The starting design was an antibody Fv seated mainly on the loops of a 4Fe-4S ferredoxin-type domain-containing protein from Candidatus Baumannia cicadellinicola, possibly a single domain of it. Every structure and binding effect described here was computed, not measured.

Target: MFVETVSFLNKVKYEPLMNKTQVAWINEADCIGCTKCIQLCPVNAIIGTRKAVHTVVRDLCTGCARCIYPCPTDCVVMR

Starting design: VH: QVQLVESGAEVKKPGSSVKVSCKASGGDLYYLRVSWVRQAPGRGLEWMGRFFYIYPIANYAQNFPGRVTITADKSTSTVYMELRSLTSDDTAVYYCARISGRSRLDVWGQGTMVTVSS VL: AIRMTQSPSTLSASVGDRVTITCRASQTDYDYLAWYQQKPGKAPKLLIYDTDKLGSGVPSRFSGSGSGTEFTLTISSLQPDDFATYYCQQLDDDGYLTFGQGTRLEIK

Binder residues carry H: or L: for the heavy or light chain, and target residues have no prefix. Numbering is sequential along each chain.

The heavy chain paired H:R33 and H:R50 with D74, gathered H:Y31, H:F52, H:Y55 and H:I57 over I68, Y69 and V77, and bonded H:R102 to the backbone of A29 and C31. The light chain surrounded I32 with L:Y30, L:Y32 and L:L91, while L:D29 and L:D93 formed salt bridges with R50, and L:D94 with K36. Each round applied one or more swaps to the template, the best design up to then.

Round 1 combined H:I54T and L:L91I. The variant's affinity was estimated to be higher than the starting design's, and it became the template. H:54, in CDR-H2, made no steady contact as either residue. In CDR-L3, leucine had rested on I32, whereas isoleucine only grazed T73. Elsewhere, H:R33 reached D30, H:R50 bonded to the P72 backbone, H:R102 traded the backbone of A29 for that of E28, and H:I57 left I68. This round could not separate the two swaps.

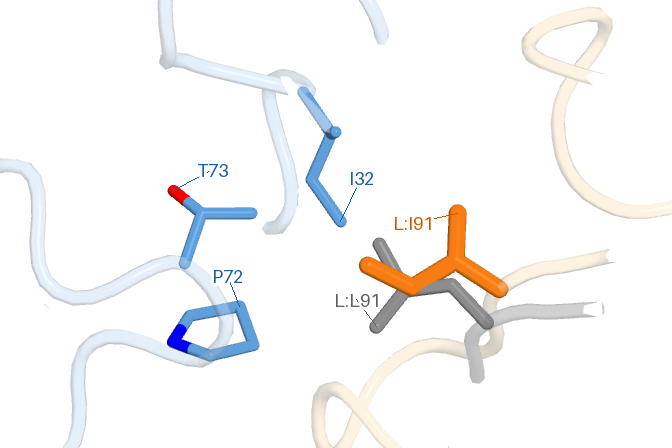
L:L91I near target I32, P72 and T73, with the old side chain in gray, the new one in orange and target residues in blue. Dashes in these pictures mark polar contacts in a single prediction; the discussion ignores those that don't recur across predictions.

Round 2 tried H:I99R in CDR-H3. Against the template, this was predicted to make a better binder, and it was carried forward. Isoleucine had made no lasting contact, but arginine hydrogen-bonded to the P72 backbone. Its length and donor groups probably let it reach a carbonyl that a short hydrocarbon could not use.

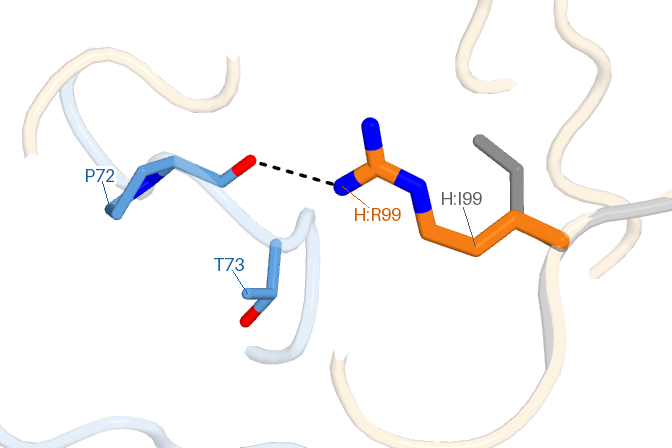
H:I99R beside target P72 and T73.

Round 3 paired H:R102Y with L:Y30R. The variant was predicted to lose much of its affinity and was dropped. H:R102 had lain along A29 through I32, bonding to the backbone of E28 and C31. L:Y30, in CDR-L1, had covered I32 and K51 and hydrogen-bonded to R50. The variant could not be placed reliably, so its contacts were unknown and neither swap could be blamed alone.

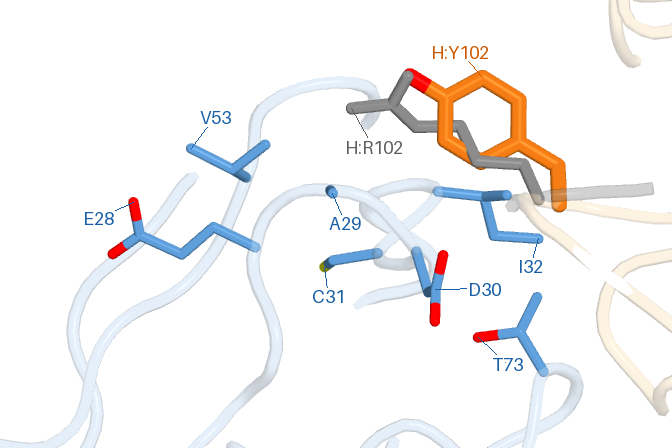
H:R102Y with target E28 through I32, V53 and T73.

Round 4 made L:Y32R in CDR-L1. Affinity was estimated to be far below the template's, so the tyrosine stayed. Its ring had rested against I32, while arginine found no steady partner. H:R99 gained contact with T73 and a salt bridge to D74, but these apparently could not offset uncovering a hydrophobic side chain.

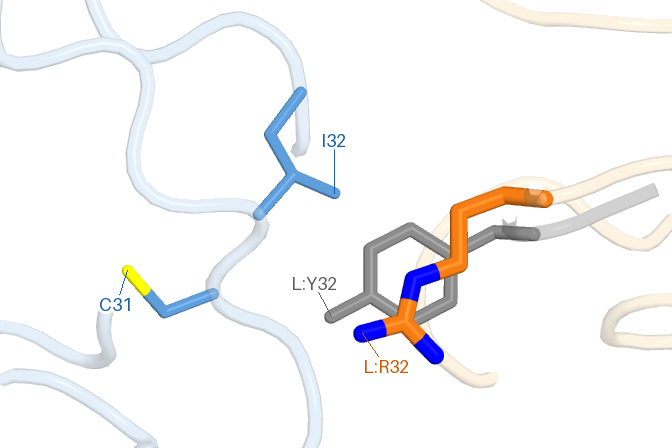
L:Y32R near target C31 and I32.

Round 5 tested L:Y30A. It was predicted to leave a much poorer binder than the template and was discarded. Alanine only brushed I32, giving up the K51 packing and the R50 hydrogen bond, and neighboring L:D29 lost its backbone bond to K51. H:R99 picked up T73 and L:D93 picked up C34, yet the missing ring seemed to matter more.

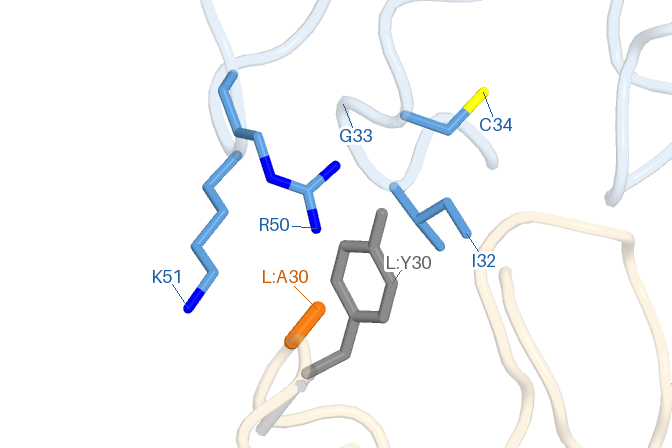
L:Y30A with target I32, G33, C34, R50 and K51.

Round 6 restored leucine with L:I91L. The variant was predicted to keep about the same affinity, and the template retained isoleucine. Leucine regained I32 in place of the faint T73 contact, while H:R102 lost its bond to E28. The near tie suggested that H:I54T had supplied the gain in round 1, although the background now also included H:R99.

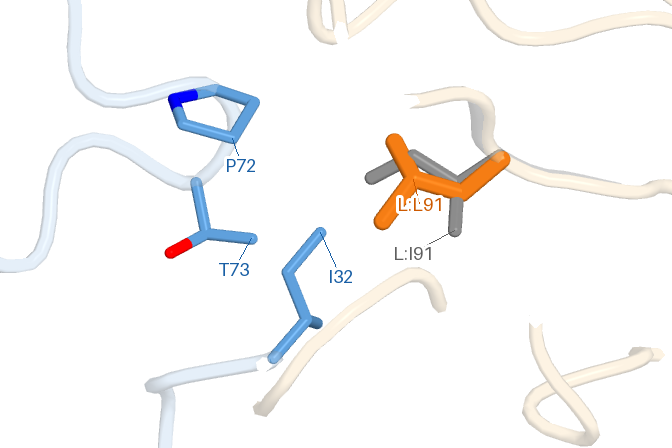
L:I91L near target I32, P72 and T73, with the old binder laid onto the new pose.

Round 7 introduced H:F52H in CDR-H2. Estimated affinity was lower than the template's, and phenylalanine remained. It had touched D74 and V77, whereas histidine kept only D74, and H:R102 again let go of E28. A smaller, more polar ring probably suited this partly hydrophobic patch less well.

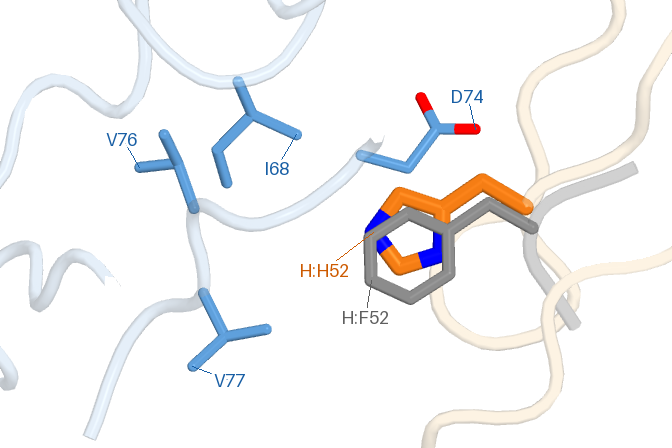
H:F52H with target I68, D74, V76 and V77.

Round 8 tried L:Y30F. Relative to the template, it was predicted to weaken binding, and it was not kept. Phenylalanine lay against I32, C34, R50 and K51, but had no hydroxyl to bond with R50. The loss was milder than with alanine, suggesting that the ring did much of the work and the hydroxyl added to it.

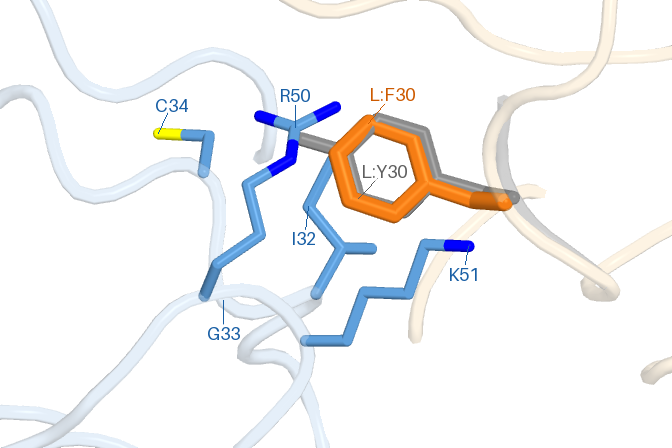
L:Y30F with target I32, G33, C34, R50 and K51, with the old binder laid onto the new pose.

Round 9 made L:Y30K. The variant was predicted to lose a great deal of affinity and was set aside. Lysine kept the I32 contact but neither the K51 packing nor the R50 bond, while L:D93 gained C34. A flexible chain probably replaced the flat ring poorly, and its positive charge was an unlikely match for R50 and K51.

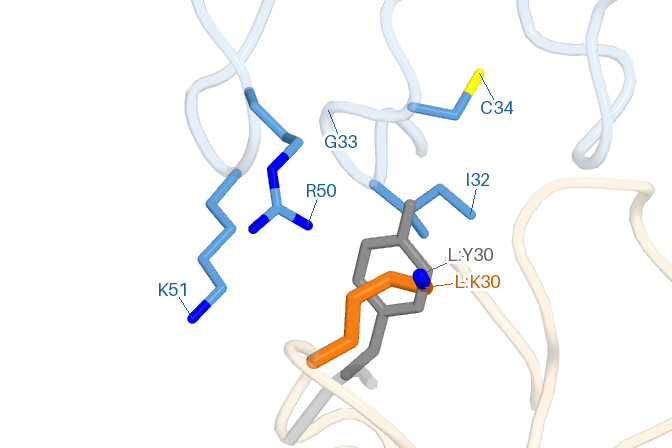
L:Y30K among target I32, G33, C34, R50 and K51.

Round 10 placed the opposite charge there with L:Y30E. Its affinity was estimated to be far lower than the template's, which stayed unchanged. Glutamate touched K51 but abandoned I32 and R50. L:D93 again reached C34, but L:D29 lost both its R50 salt bridge and its K51 bond. With either charge faring badly, the position appeared to need an aromatic surface more than electrostatic attraction.

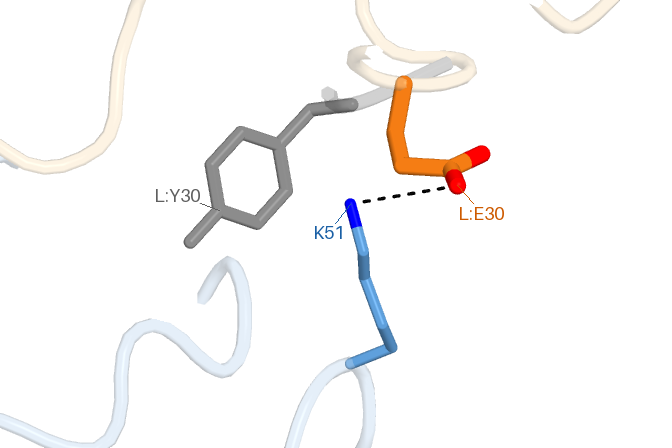
L:Y30E beside target K51, with the old binder laid onto the new pose.

Round 11 enlarged a ring with H:F52W. This was predicted to yield a poorer binder than the template and was not adopted. Tryptophan touched D74 and V77 just as phenylalanine had, so the contacts did not explain the loss. Taken with histidine, it hinted at a preference for a mid-sized, nonpolar ring.

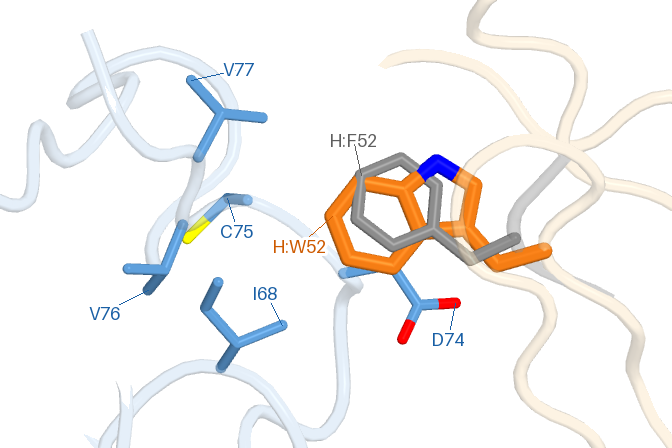
H:F52W with target I68 and D74 through V77.

Round 12 tested L:I91V. The variant was predicted to lose affinity, so isoleucine stayed. Valine gave up the glancing T73 contact, while the H:G101 backbone gained a bond to D30. Since leucine and isoleucine had performed alike with different partners, valine may simply have filled too little space.

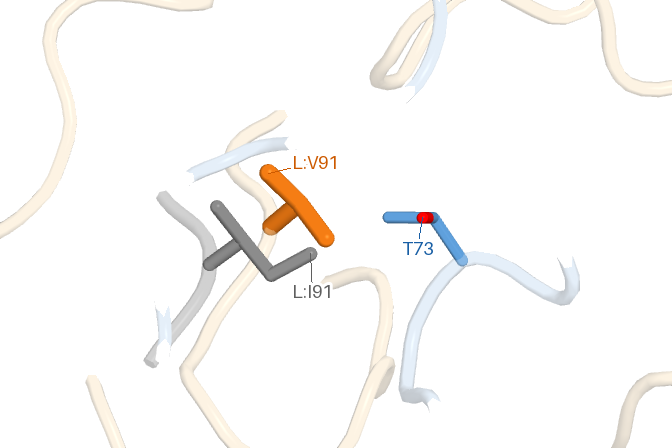
L:I91V near target T73.

Round 13 made H:Y53R in CDR-H2. Affinity was estimated to fall below the template's, and the swap was dropped. Neither residue held steadily to the target, but nearby contacts shifted. H:R50 lost its D74 salt bridge and C71 backbone bond, H:R33 moved from the T73 backbone to the backbone and charge of D74, and H:F52 reached P72. The cost was probably indirect, through this rearranged network.

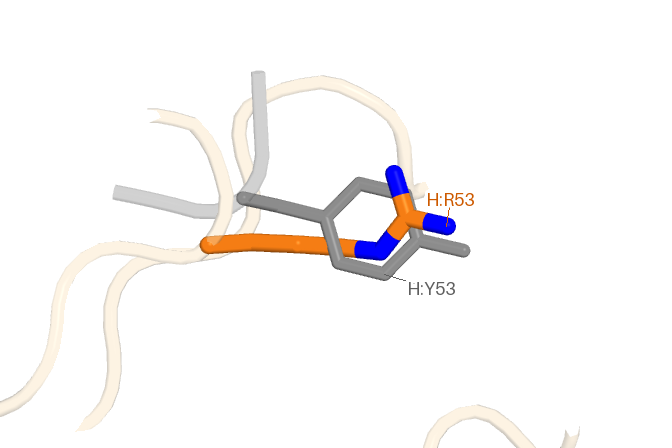
H:Y53R, with no target residue close enough to be drawn.

Round 14 tried H:R99Y. Against the template, it was predicted to give a weaker binder, and arginine was retained. Tyrosine leaned on T73 but lost the bond to the P72 backbone. As with the original isoleucine, bulk alone seemed a poor substitute for a well-placed hydrogen-bond donor.

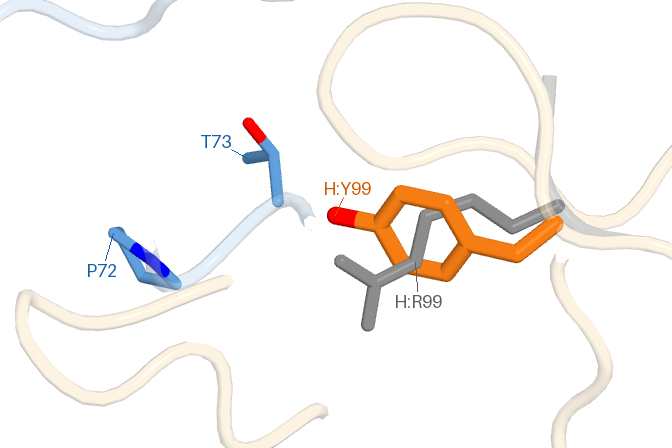
H:R99Y beside target P72 and T73.

Round 15 combined L:D93P and L:D94V in CDR-L3. The variant was predicted to suffer a large loss of affinity, and neither swap was kept. The salt bridges to R50 and K36 gave way to faint contacts with K36 and P72, plus C34 for proline. L:Y30 also lost R50 and K51, while H:Y31 gained D30, D74 and C75. Removing acids from a basic patch was a plausible cause, though proline might also have reshaped the loop, and the swaps were not tested separately.

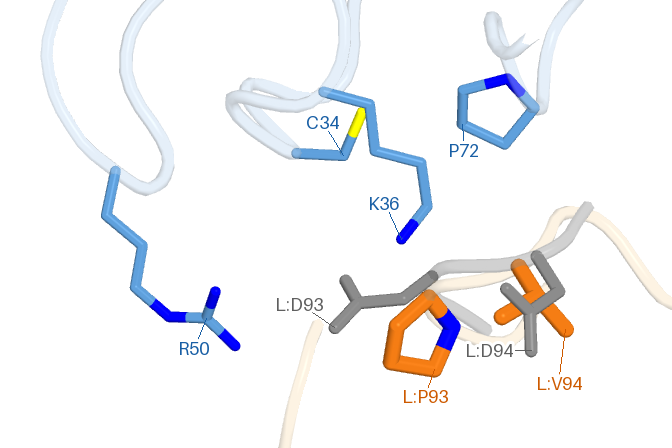
L:D93P and L:D94V with target C34, K36, R50 and P72.

Round 16 introduced H:P56S in CDR-H2. Its affinity was estimated to exceed the template's, and it became the new template. Neither proline nor serine made steady contact, and H:F52 actually lost V77, so the contacts did not account for the gain. Releasing proline's backbone constraint may have let the loop settle more comfortably.

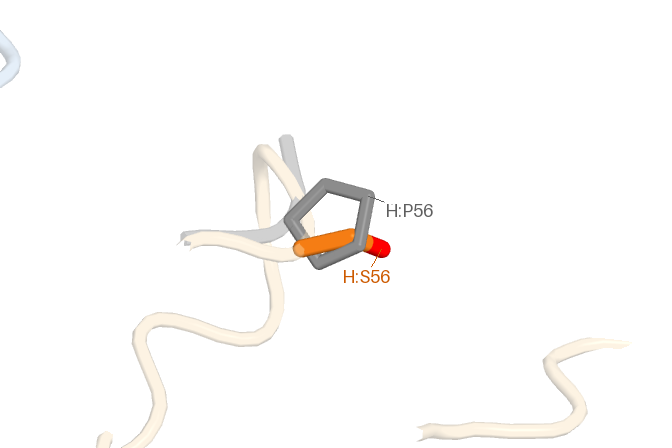
H:P56S, with the old binder laid onto the new pose and no target residue close enough to be drawn.

That design was the best overall, carrying H:I54T, H:P56S, H:I99R and L:L91I. It was predicted to bind far better than the start, with moderate confidence in the modelled interface.

Final design: VH: QVQLVESGAEVKKPGSSVKVSCKASGGDLYYLRVSWVRQAPGRGLEWMGRFFYTYSIANYAQNFPGRVTITADKSTSTVYMELRSLTSDDTAVYYCARRSGRSRLDVWGQGTMVTVSS VL: AIRMTQSPSTLSASVGDRVTITCRASQTDYDYLAWYQQKPGKAPKLLIYDTDKLGSGVPSRFSGSGSGTEFTLTISSLQPDDFATYYCQQIDDDGYLTFGQGTRLEIK

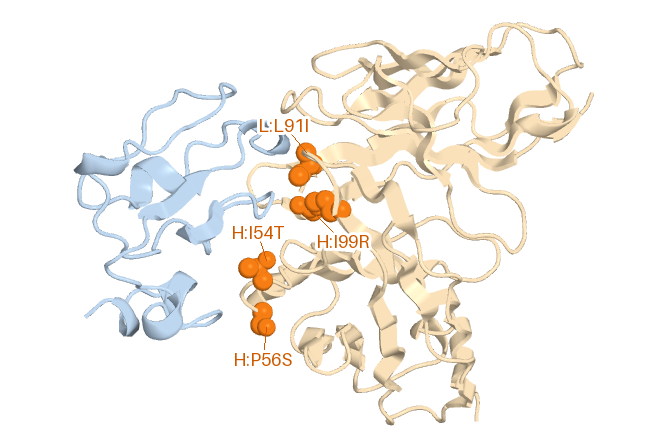
The whole final complex, with the target in pale blue, the binder in pale orange and side chains that differ from the start as orange spheres.

For this target, the predictions favored tyrosines at L:30 and L:32 around I32, with the L:30 hydroxyl reaching R50, and acids at L:29, L:93 and L:94 facing R50 and K36. On the heavy chain, they favored arginine at H:99 for the P72 backbone and phenylalanine at H:52 beside D74. The final interface also used H:R33, H:R50 and H:R102 along the target's acids and exposed backbone, and H:Y31, H:Y55 and H:I57 over I68, Y69 and V77, though none of these was varied alone. Away from steady contact, serine at H:56, probably threonine at H:54, and either leucine or isoleucine at L:91 were preferred. The predictions argued against shrinking or charging the light-chain tyrosines, removing both CDR-L3 acids, resizing H:F52, shortening L:91 to valine and placing arginine at H:53.